A binder for this site on a Pseudomonadota nitrite reductase has to satisfy two kinds of chemistry at once. The target's strands present leucine, valine and isoleucine side chains that favor burial, but close beside them lie charged groups that are costly to take out of water without a partner. Here a series of nanobody variants is ranked against that mixed surface. The structures and changes in binding described are all predictions from a computational model, and none is an experimental observation.

Target sequence: MEWLALGSIEEIPALGGRYVDTPQGQIAILRNENDEIFAVSNRCPHRGGPLSEGFVSGKIVFCPLHNWQIDLEKGEAMAPDHGCVKTFPVKIEDQQVWLGLVGVTP

Starting nanobody: AVQLQASGGGFVQPGGSLRLSCAASGFTSDYGAMNWFRQAPGKEREFVSEIGGLGGNTYYADSVKGRFTISRDNSKNTVYLQMNSLRAEDTATYYCAKLPLFRSKGGEPLYWGQGTQVTVSS

Predicted complex (target, then binder):
Amino acid sequence: MEWLALGSIEEIPALGGRYVDTPQGQIAILRNENDEIFAVSNRCPHRGGPLSEGFVSGKIVFCPLHNWQIDLEKGEAMAPDHGCVKTFPVKIEDQQVWLGLVGVTP
Amino acid sequence: AVQLQASGGGFVQPGGSLRLSCAASGFTSDYGAMNWFRQAPGKEREFVSEIGGLGGNTYYADSVKGRFTISRDNSKNTVYLQMNSLRAEDTATYYCAKLPLFRSKGGEPLYWGQGTQVTVSS
């Protein structure tokens, strides 16, 4: 696993997110009200809506297209909806957001 | 600071080919996406192509799909635009641009290069 420096947490809107393009697709980088950061594939399991455009509260993101609730820790749509979204390791060091990716070489 | 140097423009006949280059310098670890835009006289700047920094995913405007190919050489920090089957409507100043790694839909590039002129004339 390789850690990639993405930038300052301040670049990510609270209660929302940004996305990064990677060899593994677009990854949504989401920030909640407590400055916790989550990384998931930027496609809602339903119809591929961009989760980076969704509202984030607690450990849940709301898909912008159909308001599905996605559990950011489990990478799963919440009942009654179904489907999974891939999660990615993310950490914050010195206000820097780091994303963990497997097999990425600069 | 990041510097972008676009080159490779010129005069070409319809149906011809050109290869544009955009070399980045002053860059250390930011592998954000690189774009090509163009602006013809009297028109708004329009998107041409994009290549992702970390994955090499490519995107093209409908008007250039199948004719233009974007690529990058990470060892030289250089992005290329191979333009084939050129037409008069491709005449424009072509700009390369660098996007932030953290993106949003509709986000603006952080850095722009100087333009290079492409003229397709019969």
């Amino acid at each position: 696993m390789e850690w990639l420096a993405l930038g300052s947490i301040e670049e990510i809107p609270a209660l929302g997110g940004r996305y990064v393009d990677t060899p593994q697709g677009q990854i949504a980088i989401l920030r909640n009200e407590n400055d916790e950061i989550f990384a998931v594939s930027n496609r809602c399991p339903h119809r591929g809506g961009p989760l980076s455009e969704g509202f984030v509260s607690g450990k849940i993101v709301f898909c912008p297209l159909h308001n599905w609730q996605i559990d950011l820790e489990k990478g799963e749509a919440m009942a009654p909806d179904h489907g999974c979204v891939k999660t990615f390791p993310v950490k914050i060091e010195d206000q820097q957001v780091w994303l963990g990716l497997v097999g990425v070489t600069p | 600071a990041v510097q972008l140097q676009a080159s490779g423009g010129g005069f070409v006949q319809p149906g011809g080919s050109l290869r544009l280059s955009c070399a980045a310098s002053g860059f250390t670890s930011d592998y954000g996406a690189m774009n090509w835009f163009r602006q013809a006289p009297g028109k708004e700047r329009e998107f041409v192509s994009e290549i992702g920094g970390l994955g090499g995913n490519t995107y093209y405007a409908d008007s250039v799909k199948g004719r233009f190919t974007i690529s990058r050489d990470n060892s030289k920090n250089t992005v290329y635009l191979q333009m084939n089957s050129l037409r008069a409507e491709d005449t424009a100043t072509y700009y390369c641009a660098k996007l932030p790694l953290f993106r949003s839909k509709g986000g603006e590039p952080l850095y722009w290069g100087q333009g290079t002129q492409v003229t397709v004339s019969s």

Residues are numbered sequentially along each chain, without an antibody numbering scheme. Each step makes one substitution in the template, meaning the best design so far, and is judged against it.

## Step 1: Ser104 to aspartate

Aspartate in place of Ser104, in the nanobody's CDR3 loop, is predicted to be damaging. The serine rests against the target's Arg18, so an acid might seem a natural partner, yet the variant has no reliably modelled binding position. The cost of partly burying a charge is one possible reason. Serine stays.

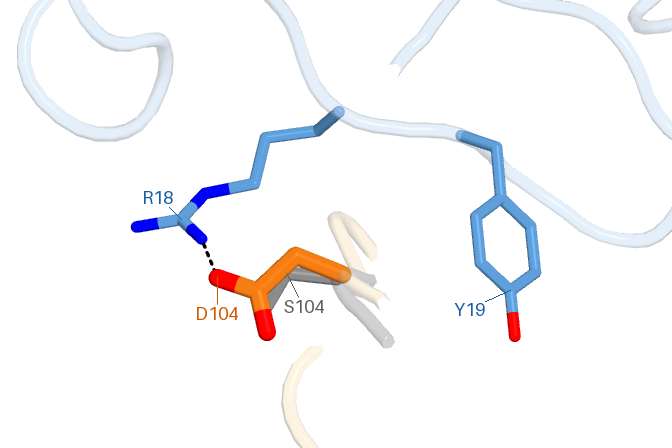
Aspartate (orange) in place of Ser104 (gray), with the target's Arg18 and Tyr19 in blue. The close-ups each come from a single predicted structure, whose polar contacts are dashed; the discussion ignores those that don't recur across predictions.

## Step 2: Gly55 to threonine

With threonine in place of Gly55 in CDR2, predicted binding is stronger. Glycine only grazes the target's Thr22 and Pro23, whereas threonine settles against Asp21 and Thr22. A close approach of like charges, between the binder's Glu50 and the target's Asp21, also disappears. Both the added packing and the eased repulsion may contribute, and Thr55 joins the template.

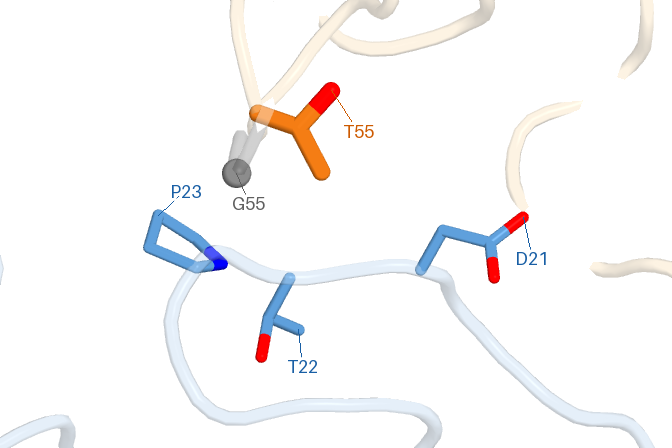
Threonine in place of Gly55, with target residues Asp21, Thr22 and Pro23.

## Step 3: Arg103 to serine

Serine in place of Arg103 in CDR3 is predicted to destabilize the complex severely. The arginine forms a backbone-to-backbone hydrogen bond with the target's Tyr19, lies against that residue, and makes a salt bridge to Asp21. Serine has neither the reach nor the charge for that bridge, which may be why the variant cannot be placed with confidence. The template keeps arginine.

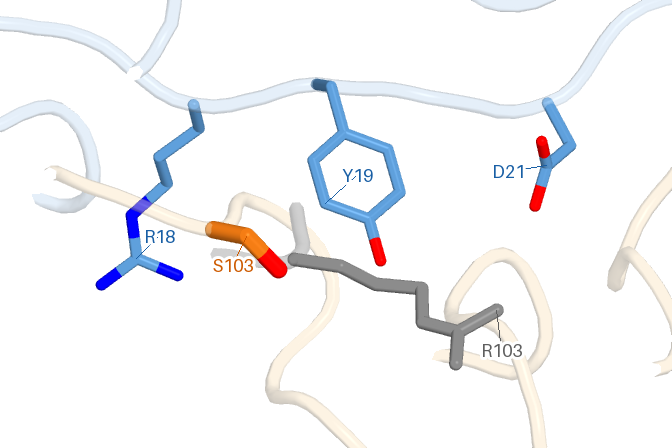
Serine in place of Arg103, with target residues Arg18, Tyr19 and Asp21.

## Step 4: Arg103 to asparagine

Asparagine in place of Arg103 is computed to be highly unfavorable, and it is dropped. No dependable bound arrangement emerges. An amide can donate hydrogen bonds, but this one is short and neutral, suggesting that polarity alone cannot replace arginine's pairing with the target's Asp21.

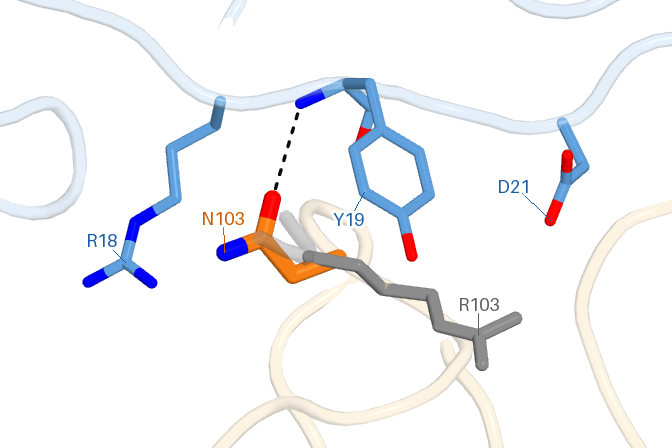
Asparagine in place of Arg103, shown with the target's Arg18, Tyr19 and Asp21.

## Step 5: Thr55 to leucine

With leucine in place of Thr55, the modelled interaction gets weaker. Threonine fits against the target's Asp21 and Thr22, both polar, and a larger, purely hydrocarbon side chain may suit them poorly. That remains an inference, since the variant's position on the target is uncertain. Threonine is retained.

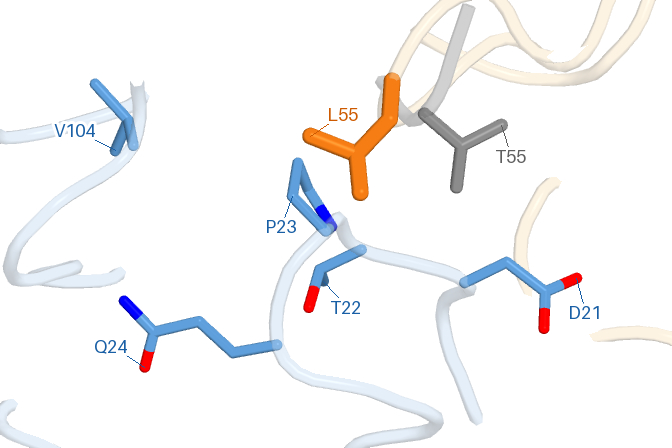
Leucine in place of Thr55, laid onto the earlier design's pose, with target residues including Asp21, Thr22 and Pro23.

## Step 6: Leu101 to isoleucine

Isoleucine in place of Leu101 in CDR3 is predicted to be advantageous. Both isomers touch the target's Leu6 and Val20, but new contacts appear elsewhere: the binder's Tyr31 reaches target Leu6, and its Phe102 reaches target Val97. Isoleucine branches closer to the backbone, which may shape the loop for a closer fit to this hydrophobic patch. Ile101 is carried forward.

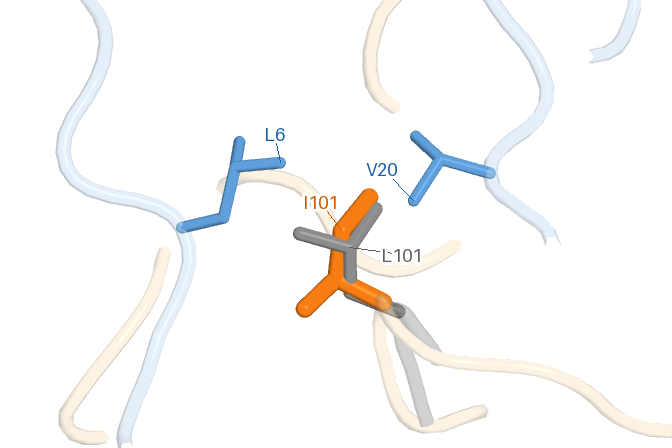
Isoleucine in place of Leu101, with target residues Leu6 and Val20.

## Step 7: Phe102 to aspartate

Predicted binding is far weaker with aspartate in place of Phe102. This CDR3 ring nestles among the target's Leu6, Gly7, Ile12, Val20 and Val97, and also meets Glu11 and Arg18. Aspartate would put a negative charge into a largely nonpolar pocket that already has an acid beside it, a likely reason that no convincing complex is found. Phenylalanine remains.

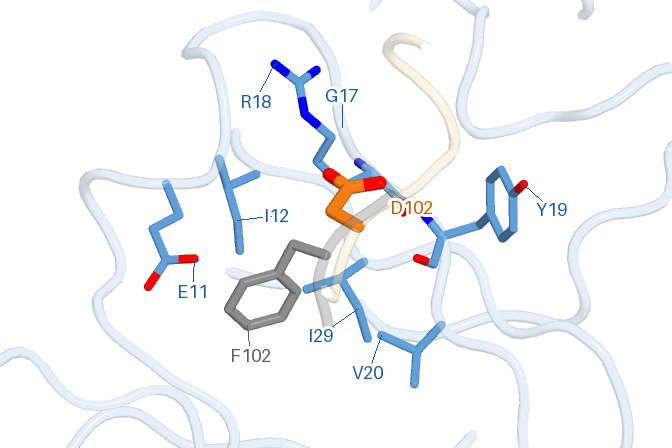
Aspartate in place of Phe102, laid onto the earlier design's pose, with target residues including Glu11, Ile12, Arg18, Val20 and Ile29.

## Step 8: Tyr31 to alanine

Alanine in place of Tyr31 in CDR1 is computed to be unfavorable. Tyrosine covers the target's Leu4 and Leu6, while alanine makes no lasting contact. The binder's Phe102 picks up target Ile29, but this apparently does not repay the lost coverage, and the template is unchanged.

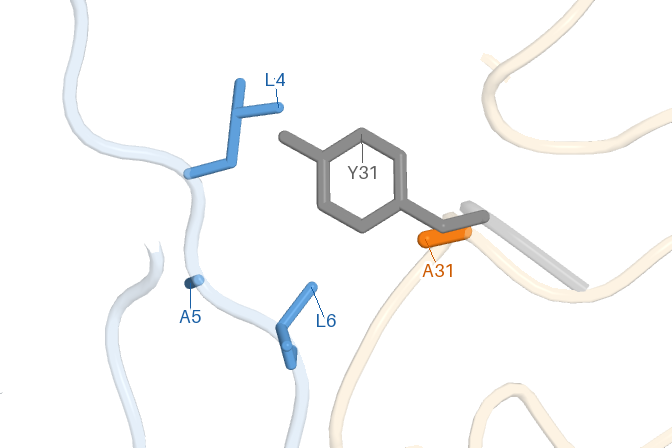
Alanine in place of Tyr31, with target residues Leu4, Ala5 and Leu6.

## Step 9: Tyr31 to valine

Valine in place of Tyr31 is predicted to destabilize the complex. Like alanine, it loses touch with the target's Leu4 and Leu6, while binder Phe102 gains target Ile29. Being hydrophobic seems insufficient here if the side chain is too short to reach the strand. Tyrosine stays.

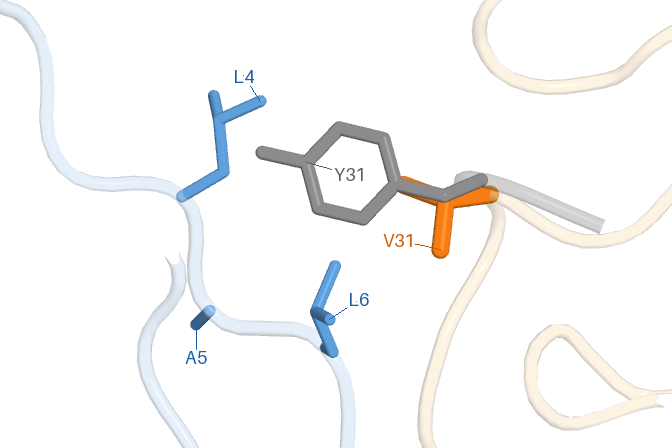
Valine in place of Tyr31, shown with the target's Leu4, Ala5 and Leu6.

## Step 10: Arg103 to tyrosine

With tyrosine in place of Arg103, the modelled interaction gets much weaker, so arginine is kept. Tyrosine preserves the backbone hydrogen bond to the target's Tyr19 and lies against both Tyr19 and Asp21, but the salt bridge is gone. The binder's Lys105 also loses its contacts with target Tyr19 and Pro50 and its hydrogen bond to Gln26. Touching Asp21 appears to be a poor substitute for balancing its charge.

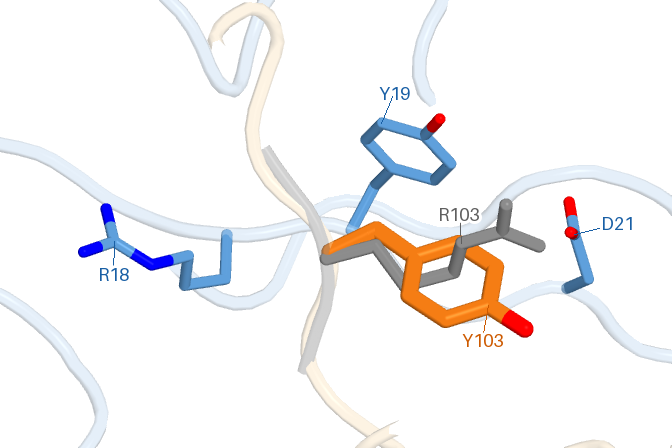
Tyrosine in place of Arg103, with target residues Arg18, Tyr19 and Asp21.

## Step 11: Thr55 to lysine

Lysine in place of Thr55 is predicted to be damaging. Although it could in principle pair with the target's Asp21, it gives up that contact and lies along Thr22 and Pro23. The binder's Tyr31 also slips off target Leu6. Together with the leucine result, this suggests a preference for a compact side chain, and threonine holds its place.

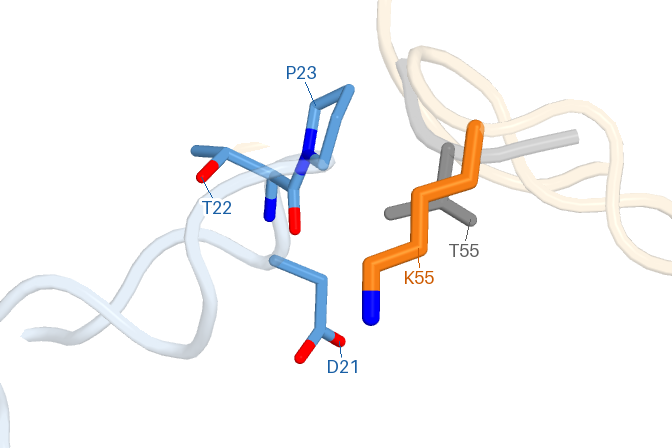
Lysine in place of Thr55, with target residues Asp21, Thr22 and Pro23.

## Step 12: Leu54 to isoleucine

Isoleucine in place of Leu54 in CDR2 is predicted to be tolerated, with little change either way. Leucine touches the target's Thr22, and isoleucine adds Leu4 and Pro23, while binder Phe102 gains target Ile29. The contacts do not explain why this wider footprint brings no benefit. The template keeps leucine.

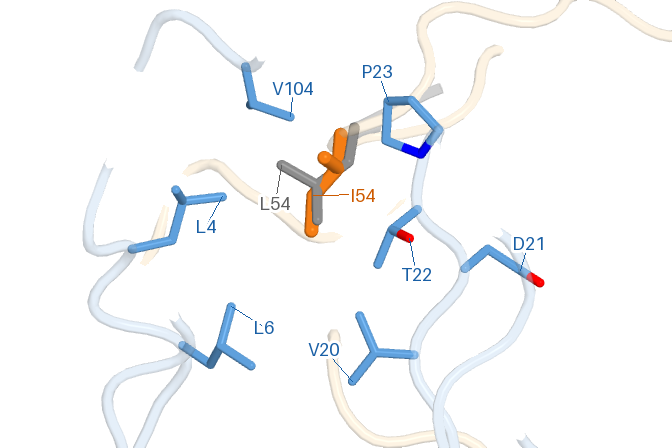
Isoleucine in place of Leu54, with target residues including Leu4, Thr22 and Pro23.

## Step 13: Leu110 to lysine

Lysine in place of Leu110 in CDR3 is predicted to stabilize the complex, and it enters the template. Neither residue makes persistent contact with the target. Elsewhere, binder Phe102 gains target Ile29, binder Tyr31 leaves target Leu6, and binder Lys105 parts from target Tyr19 and Gln26. These mixed changes offer no clear explanation. Long-range attraction to a target that is acidic overall is a possibility.

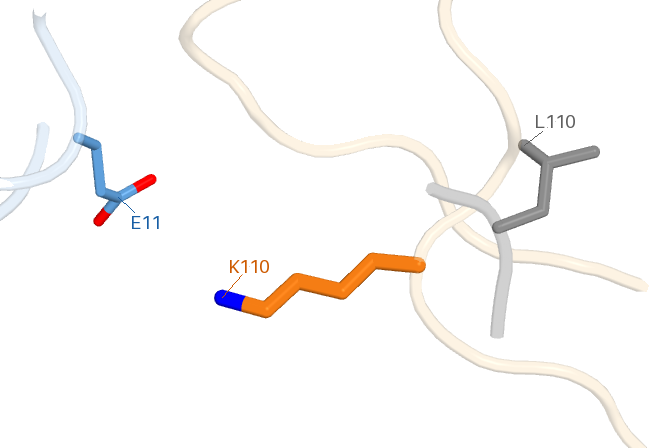
Lysine in place of Leu110, with the target's Glu11.

## Step 14: Lys105 to arginine

With arginine in place of Lys105 in CDR3, predicted binding is about the same. Lysine leans on the target's helical Glu53, and arginine keeps that contact while adding a salt bridge. Binder Tyr31 also regains target Leu6. Surface salt bridges often yield little because water competes for both partners, which may apply here. Lysine is retained.

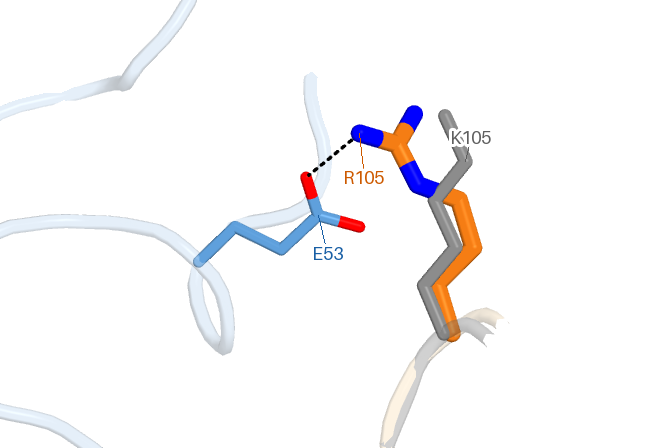
Arginine in place of Lys105, with the target's Glu53.

## Step 15: Ile101 to leucine

Leucine in place of Ile101 is computed to be unfavorable. This return to the starting residue preserves the contacts with the target's Leu6 and Val20, but binder Tyr31 loses target Leu4 and binder Phe102 loses target Val97. As in step 6, the shape of this side chain seems to matter through its neighbors. Isoleucine stays.

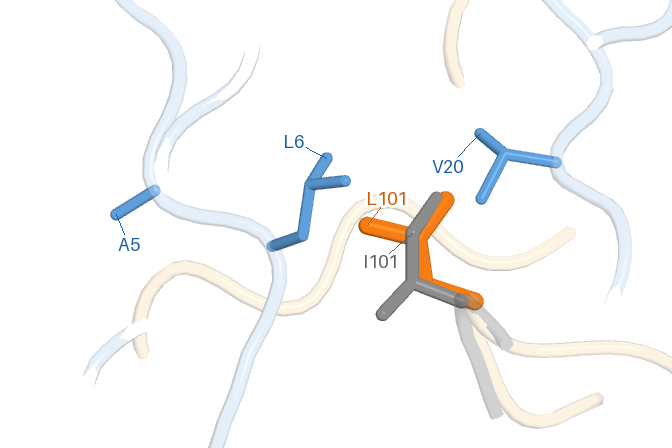
Leucine in place of Ile101, with target residues Ala5, Leu6 and Val20.

## Step 16: Arg103 to tryptophan

Tryptophan in place of Arg103 is predicted to be severely damaging and is set aside. No trustworthy binding geometry is available to inspect. The indole offers ample surface, but it is rigid and uncharged, so it cannot reproduce the salt bridge to the target's Asp21.

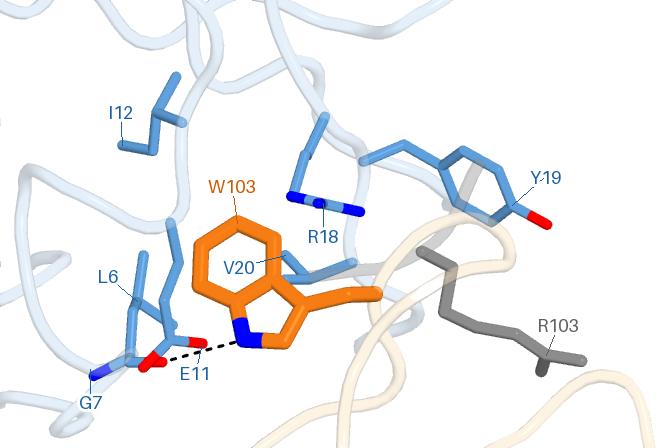
Tryptophan in place of Arg103, with target residues including Leu6, Glu11, Arg18, Tyr19 and Val20.

## Step 17: Arg103 to phenylalanine

Phenylalanine in place of Arg103 makes predicted binding much weaker. A ring might be expected to stack on the target's Tyr19, but the variant finds no well-defined placement. As with the other aromatics, leaving target Asp21 without its partner is probably part of the cost. Arginine remains.

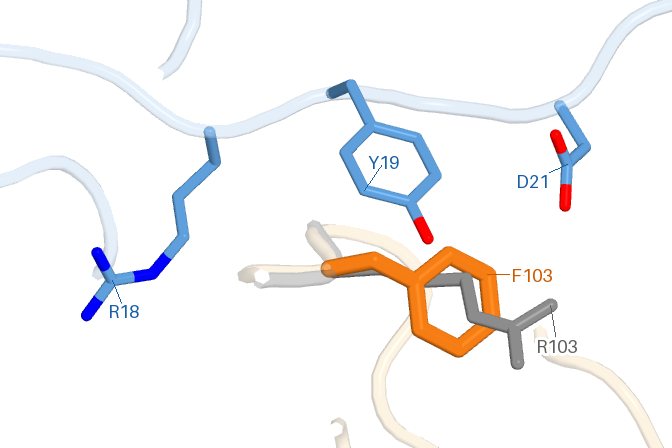
Phenylalanine in place of Arg103, with target residues Arg18, Tyr19 and Asp21.

## Step 18: Phe102 to leucine

Leucine in place of Phe102 is computed to be roughly neutral. It still meets the target's Leu6, Ile12, Arg18 and Ile29, though no longer Gly7, Glu11, Val20 or Val97. Meanwhile binder Tyr31 gains target Pro106, and binder Ile101 gains target Leu4. Set beside the aspartate result, this suggests that the pocket needs hydrophobic bulk more than aromaticity. With no clear gain, the template keeps phenylalanine.

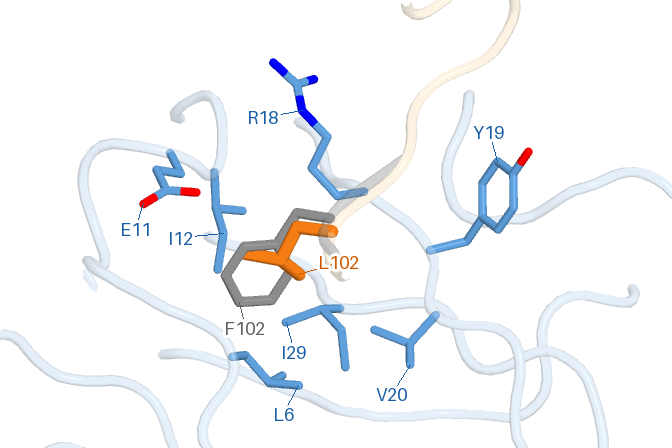
Leucine in place of Phe102, with target residues including Leu6, Ile12, Arg18 and Ile29.

## Step 19: Arg103 to alanine

With alanine in place of Arg103, the modelled interaction gets weaker, and arginine stays. Alanine maintains the backbone hydrogen bond and packing with the target's Tyr19 but forfeits the salt bridge to Asp21, the likely source of the penalty. Binder Lys105 also leaves target Glu53, while binder Tyr31 gains target Leu6. Why alanine costs less than the other replacements here is unclear from the contacts.

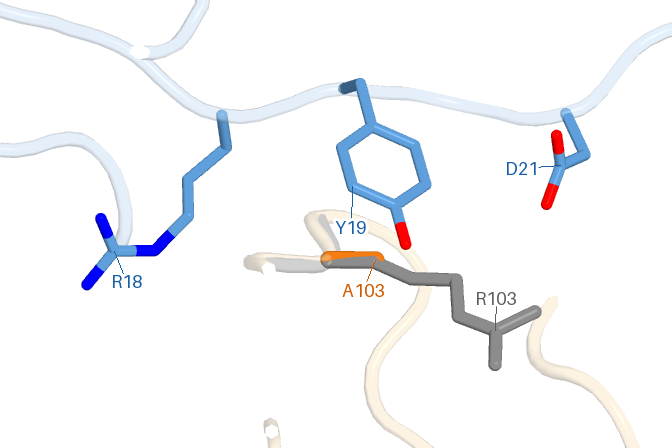
Alanine in place of Arg103, with target residues Arg18, Tyr19 and Asp21.

## What this target wants

The best design of the series carries threonine in place of Gly55, isoleucine in place of Leu101 and lysine in place of Leu110. Its predicted binding is far stronger than that of the starting nanobody, although confidence in the modelled interface is only moderate.

Final sequence: AVQLQASGGGFVQPGGSLRLSCAASGFTSDYGAMNWFRQAPGKEREFVSEIGGLTGNTYYADSVKGRFTISRDNSKNTVYLQMNSLRAEDTATYYCAKLPIFRSKGGEPKYWGQGTQVTVSS

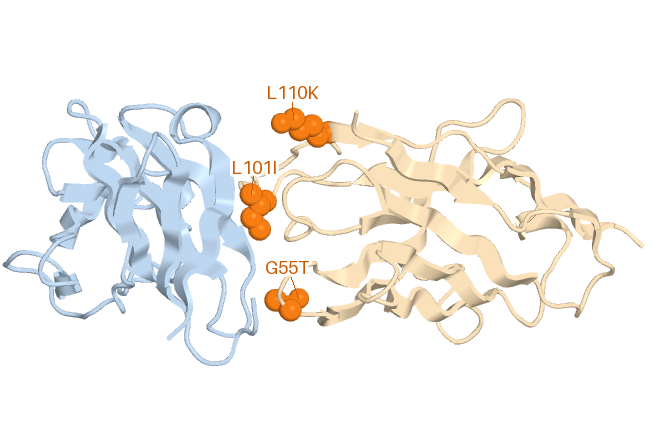
The whole final complex, with the target in pale blue, the binder in pale orange and the side chains that differ from the start as orange spheres.

The predictions favor a CDR3 that sets a hydrophobic anchor directly beside a positive charge. Binder position 102 needs a sizeable nonpolar side chain, phenylalanine or leucine, for the pocket around the target's Leu6, Ile12 and Ile29. Position 103 calls for arginine, which lies along target Tyr19 and pairs with Asp21. At 101, isoleucine is preferred to leucine against target Leu6 and Val20.

Around that core, the predictions favor the reach of tyrosine at binder position 31, a compact threonine at 55, serine over aspartate at 104, and lysine over leucine at 110, despite its lack of direct contact. There is latitude for leucine or isoleucine at 54 and for lysine or arginine at 105. The choices to avoid are short side chains at 31, long ones at 55 and, most of all, an acid at 102 or the loss of arginine at 103.